The binder covered a surface of strands and loops on the archaeal hydrogenase isoenzymes formation protein HypC, where hydrophobic side chains lay beside polar and charged ones. All complexes described here were modeled, and the binding outcomes were predicted from them rather than measured.

Target sequence: MCISFPARIIRISDDGMRAEAESMIDGSMIDVNILFLPDTKVGDYIMVHAGVGVRVVSKEYAMRICSIFREQVI

Starting minibinder, 93 residues: SYIERMKEILRRALRSGKRSAARILILVMSAFFYGRGEERLLERASRLYQAPRIDYREVDRLLEELKRRVREEGGEELLELIEAVERRIRARQ

In silico complex, binder last:
Amino acid sequence: MCISFPARIIRISDDGMRAEAESMIDGSMIDVNILFLPDTKVGDYIMVHAGVGVRVVSKEYAMRICSIFREQVI
Amino acid sequence: SYIERMKEILRRALRSGKRSAARILILVMSAFFYGRGEERLLERASRLYQAPRIDYREVDRLLEELKRRVREEGGEELLELIEAVERRIRARQ
Repeated sequence: MCISFPARIIRISDDGMRAEAESMIDGSMIDVNILFLPDTKVGDYIMVHAGVGVRVVSKEYAMRICSIFREQVI
Repeated sequence: SYIERMKEILRRALRSGKRSAARILILVMSAFFYGRGEERLLERASRLYQAPRIDYREVDRLLEELKRRVREEGGEELLELIEAVERRIRARQ
């Protein structure tokens, strides 16, 4: 899987290196490496690539990306 | 590059238990491979991290790939920290 997808941070580990996030594409819970995103907080929206959180994004941006993904399923 | 962040994280691994240190090292490998576009190595590191038990043979294989690349980039301090964590993980006792 080489495409980034949006997710929302649900929980951040005590050491701050991992997060439990909910994929906005299918609702699945995923364990995300957030070493690139040290200032991320619970409730933030992020883009995930191959298990790595790569960018913090706005809710509006994340929702637009979700719309594009859903339009591709036909 | 997030080299200074990786060094900080590896220093924390030296103060951690062996299993925690191994998991931290895998996260650092994932970040490094992502940052250099090493997609296949990143996918291997991601699978290694997600597995319920640590496959230490795969850790060793990926670690060799990491050390080679860090050495090629002239990352002497980063390499020293990686090797110290490697010794931490392998220590008997």

Three binder helices formed the starting interface. Helix 1 reached target Asp15, Met17, Leu35 and Phe36; helix 2 spanned the site from target Met17 and Arg18 past Asn33 to His49 and Val54; helix 3 met target Arg18, Asp31, His49 and Ala50. Each variant was made from, and compared with, the best design so far, termed the reference. All mutations were in the binder.

With arginine in place of Leu27 (helix 2) and alanine in place of Ser46 (helix 3), predicted binding was essentially unchanged. Arg27 gave up target Met17 and brought a positive charge near target Arg18, while Ala46 traded a hydrogen bond to the target Ala50 backbone for simple contact. New helix 1 contacts with target Leu35 and Pro38 may have compensated. The starting design remained the reference.

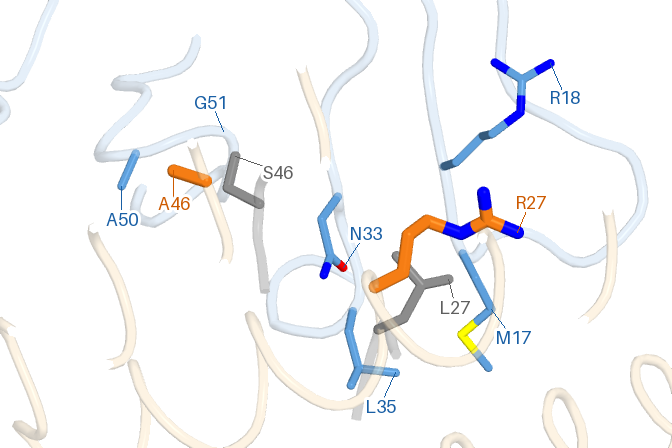
Arginine in place of Leu27 and alanine in place of Ser46, with old side chains gray, new ones orange and target residues, including Met17, Arg18 and Ala50, blue. Each close-up shows one of several predicted models, with close polar atoms joined by dashes; the description keeps to bonds found in a majority of the models.

Tryptophan in place of Tyr2 (helix 1), together with glutamine in place of Ser30 (helix 2), yielded a far tighter predicted binder. Trp2 kept target Phe36 and added Leu35. Whereas serine had only grazed target Asn33 and Val52, the longer glutamine hydrogen-bonded to the former and rested against the latter. The two contributions were not separated, and both mutations entered the reference.

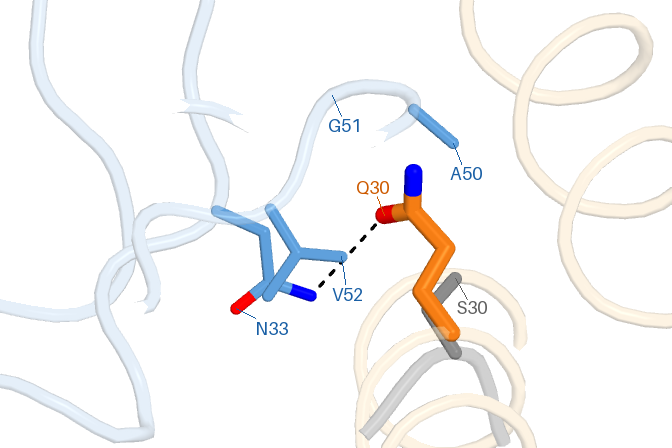
Glutamine in place of Ser30, with target Asn33 and Val52.

When the binder carried glutamate in place of Gln30, its complex was predicted to form far less readily. No reliable arrangement emerged from which to read contacts. Glutamate resembles glutamine in shape, so its charge or its lack of a hydrogen-bond donor may have been responsible.

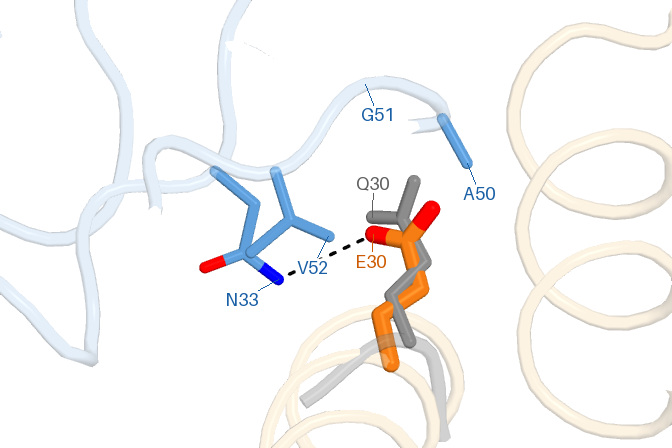
Glutamate in place of Gln30, with target Asn33 and Val52.

For the variant with histidine in place of Gln30, computed binding was weaker than that of the reference. Histidine retained target Asn33 and Val52, touched Gly51 and bonded to the Ala50 backbone, but binder Leu27 and Tyr49 each lost an interaction with target Arg18. The ring was perhaps accommodated at its neighbors' expense.

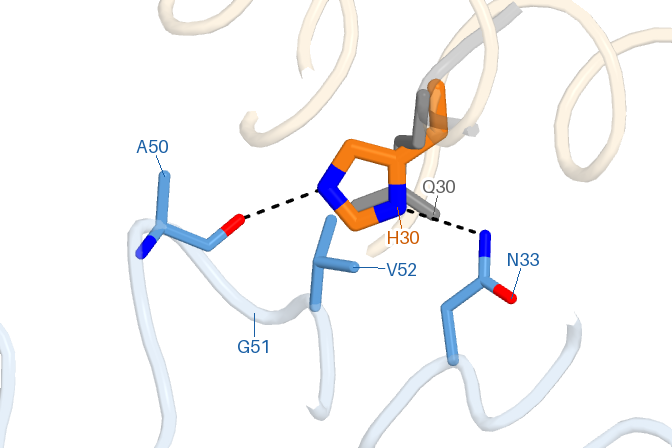
Histidine in place of Gln30, with target Asn33, Ala50 and Val52.

With valine in place of Leu27 and tyrosine in place of Ser46, predicted binding was far worse, and the binder could not be placed with confidence. Valine may have fallen short of target Met17 and Arg18, or tyrosine may have crowded the target Ala50 backbone, where serine had bonded.

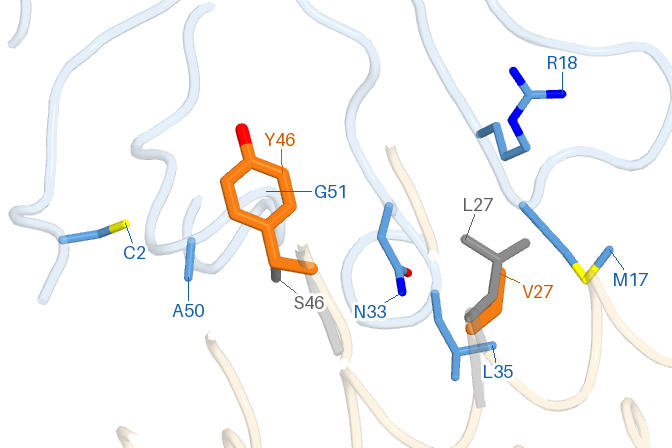
Valine in place of Leu27 and tyrosine in place of Ser46, with target Met17, Arg18 and Ala50.

Lysine in place of Val28 (helix 2), combined with tryptophan in place of Leu42 (helix 3), greatly weakened the modeled interaction and left its geometry uncertain. Valine had only brushed target Leu35, and leucine had lain against target Ala50. Either a charge beside the first or bulk against the second could have been responsible.

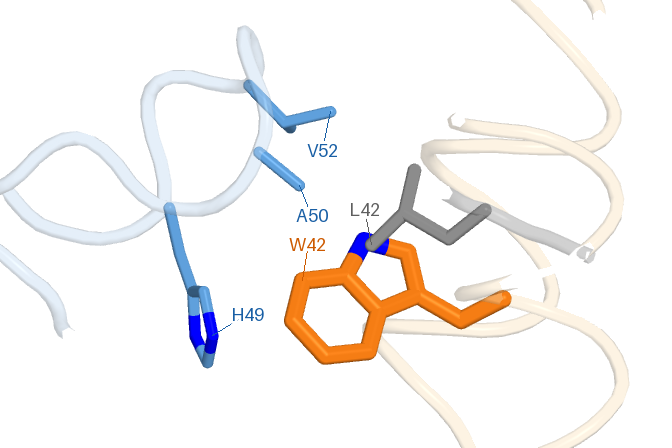
Tryptophan in place of Leu42, with target His49, Ala50 and Val52.

After tryptophan was put in place of Glu39 (helix 3), predicted binding was reduced. Tryptophan still touched target His49 but lacked glutamate's hydrogen bond to it, suggesting that this histidine favored a polar partner.

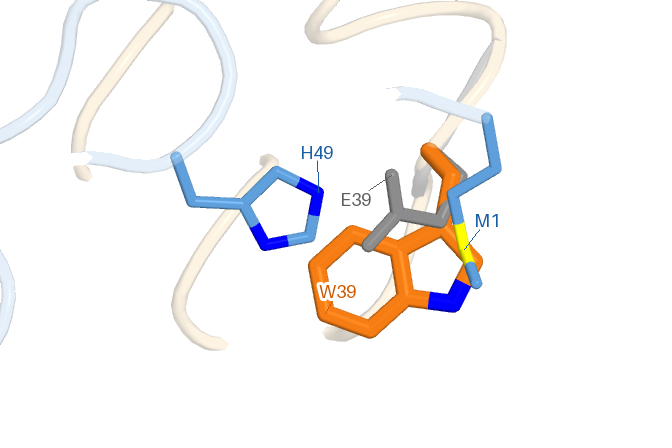
Tryptophan in place of Glu39, with target Met1 and His49.

Methionine in place of Gln30 yielded a far looser predicted binder. Contact with target Val52 survived, but the hydrogen bond to Asn33 did not. The binder shifted, gaining helix 1 contacts with target Phe36, Pro38 and Val54 while losing some with Met17 and Arg18. The bond may therefore have helped to position the binder.

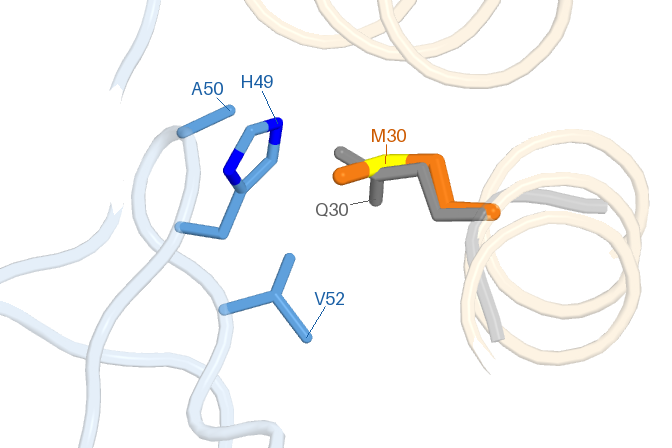
Methionine in place of Gln30, with target His49, Ala50 and Val52 and the old binder superposed on the new pose.

With leucine in place of Gln30, the complex was expected to form far less readily. Leucine likewise touched target Val52 without bonding to Asn33, and the binder again moved, exchanging contacts at target Met17 and Arg18 for others at Phe36 and Pro38. Hydrophobic contact alone appeared insufficient here.

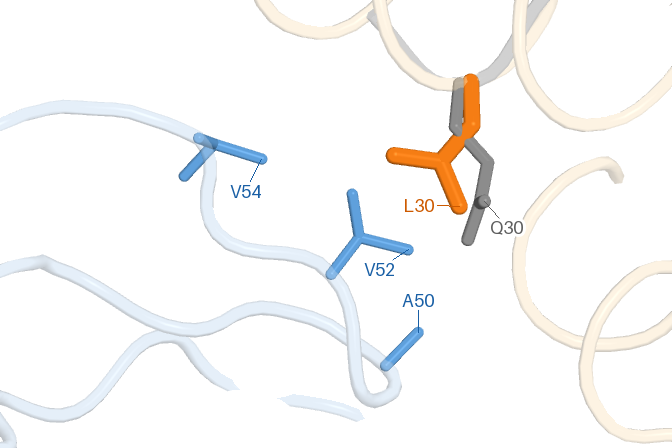
Leucine in place of Gln30, with target Ala50, Val52 and Val54 and the old binder superposed on the new pose.

For the variant with isoleucine in place of Val28, computed binding was on par with that of the reference. Both side chains merely skimmed target Leu35, and valine was retained.

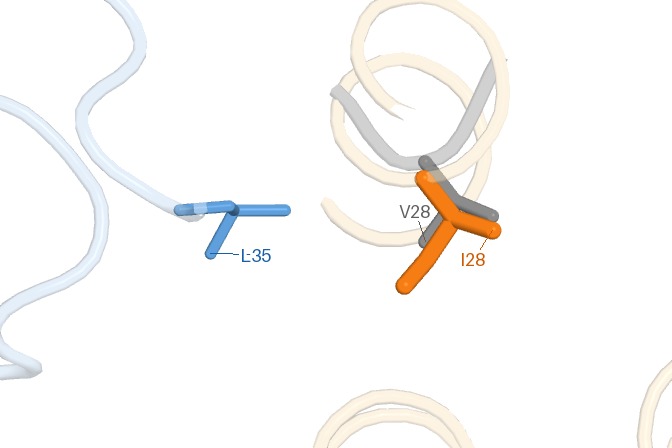
Isoleucine in place of Val28, with target Leu35.

With serine in place of Leu27, predicted binding was worse. Serine hydrogen-bonded to target Arg18 and kept the Met17 contact and the backbone bond to Asn33. However, leucine's packing against Arg18 and Asn33 disappeared, and binder Arg12 left target Met17. The new bond apparently did not repay these losses.

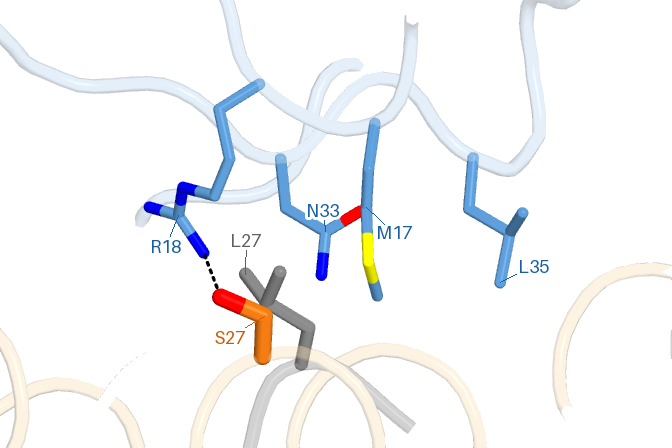
Serine in place of Leu27, with target Met17, Arg18 and Asn33.

Tyrosine in place of Arg12 (helix 1), combined with phenylalanine in place of Leu42, greatly weakened the modeled interaction. Tyr12 kept target Met17 but lost the bond to the Asp15 backbone. Phe42 added target Val52 and binder Tyr34 gained a bond to target His49, yet helix 3 lost its bonds to His49 and Ala50 and its contact with Cys2. The larger ring may have disturbed that helix, although neither mutation was tested alone.

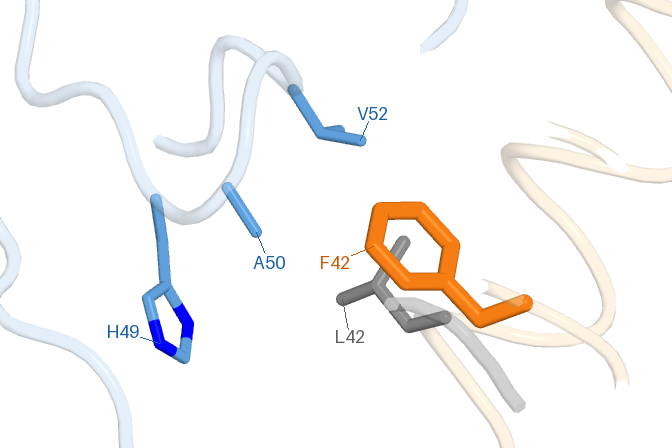
Phenylalanine in place of Leu42, with target His49, Ala50 and Val52.

After arginine was put in place of Tyr49 (helix 3), predicted binding improved. Tyrosine had hydrogen-bonded to target Arg18 and Asp31. Arginine instead formed a salt bridge with Asp31, bonded to the backbones of Asp31 and Gly51, and lay against Asn33. Its positive, donor-rich tip plausibly suited this group of target oxygens, and the mutation joined the reference.

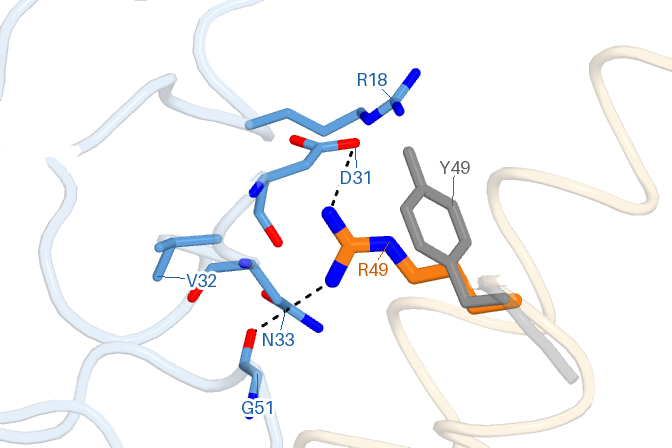
Arginine in place of Tyr49, with target Arg18, Asp31, Asn33 and Gly51.

Arginine in place of Glu43 (helix 3) yielded a binder predicted to be about equivalent to the reference. Either side chain touched target Cys2, suggesting that charge mattered little there, and a new bond from binder Arg5 to the target Leu35 backbone brought no evident benefit. Glutamate was retained.

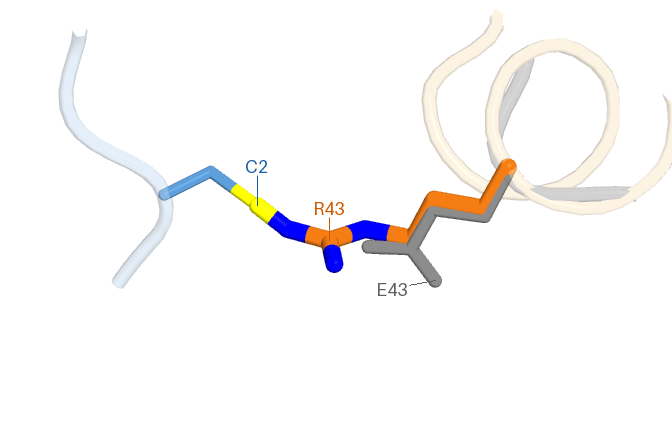
Arginine in place of Glu43, with target Cys2.

When the binder carried aspartate in place of Leu27 and arginine in place of Glu43, its complex was predicted to form less readily. Asp27 formed a salt bridge with target Arg18, and Arg43 still met Cys2. However, binder Arg12 and Ile24 both left target Met17, and the bond to Asp15 was lost, which may have outweighed the charge pairing.

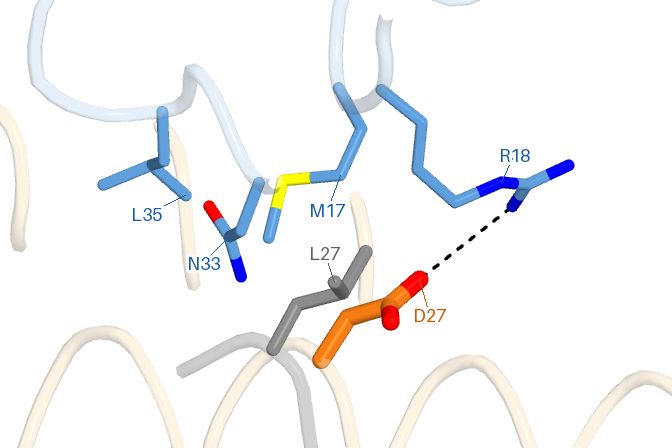
Aspartate in place of Leu27, with target Met17, Arg18 and Asn33.

For the variant with only aspartate in place of Leu27, computed binding was weaker than that of the reference, so this mutation sufficed for a loss. The salt bridge to target Arg18 formed again, but binder Arg12 and Ile24 lost target Met17, and binder Gln30 lost target Val52. Leucine probably supported the surrounding hydrophobic packing.

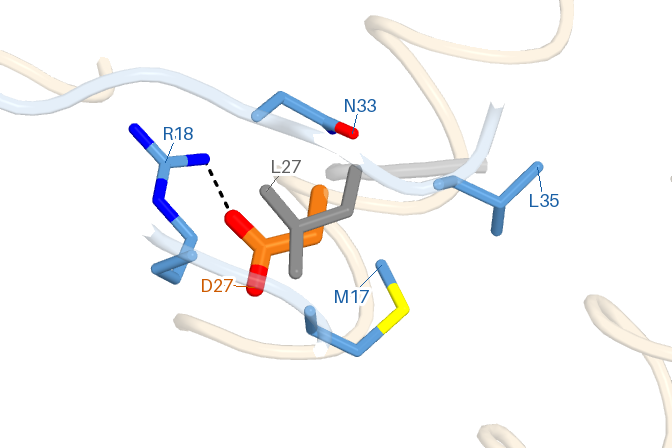
Aspartate in place of Leu27, with target Met17, Arg18, Asn33 and Leu35.

The best design carried tryptophan in place of Tyr2, glutamine in place of Ser30 and arginine in place of Tyr49. It was predicted to bind far better than the starting design, through a confidently modeled interface.

Final sequence: SWIERMKEILRRALRSGKRSAARILILVMQAFFYGRGEERLLERASRLRQAPRIDYREVDRLLEELKRRVREEGGEELLELIEAVERRIRARQ

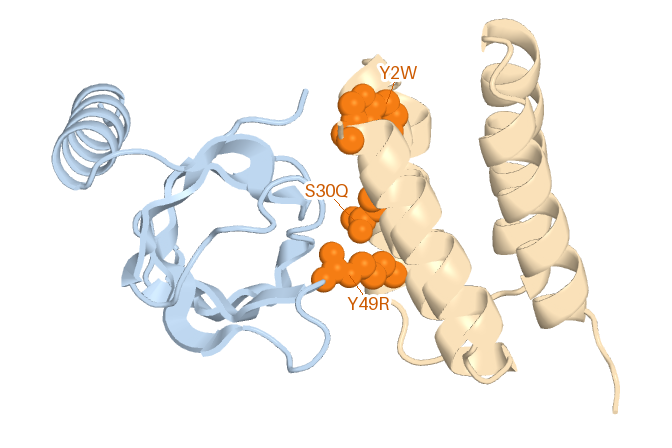
The whole final complex, with the target pale blue, the binder pale orange and the side chains that differ from the start as orange spheres.

Overall, the predictions favored well-placed polar groups amid hydrophobic packing. Binder position 30 was best served by glutamine, bonded to target Asn33 and resting on Val52, and position 49 by arginine paired with target Asp31. At position 27, leucine against target Met17 outperformed serine and aspartate, even though both bonded to Arg18. Binder Trp2, Ile9, Ala31 and Tyr34 covered target Leu35 and Phe36, although their individual worth was not established. Glutamate suited position 39, opposite target His49, while positions 28 and 43 tolerated isoleucine and arginine, respectively. The predictions disfavored glutamate, histidine or hydrophobic residues at position 30, small polar residues at 27 and tryptophan at 39. Aromatic residues at 42 or 46, beside target Ala50, also appeared best avoided, though that evidence came only from paired mutations.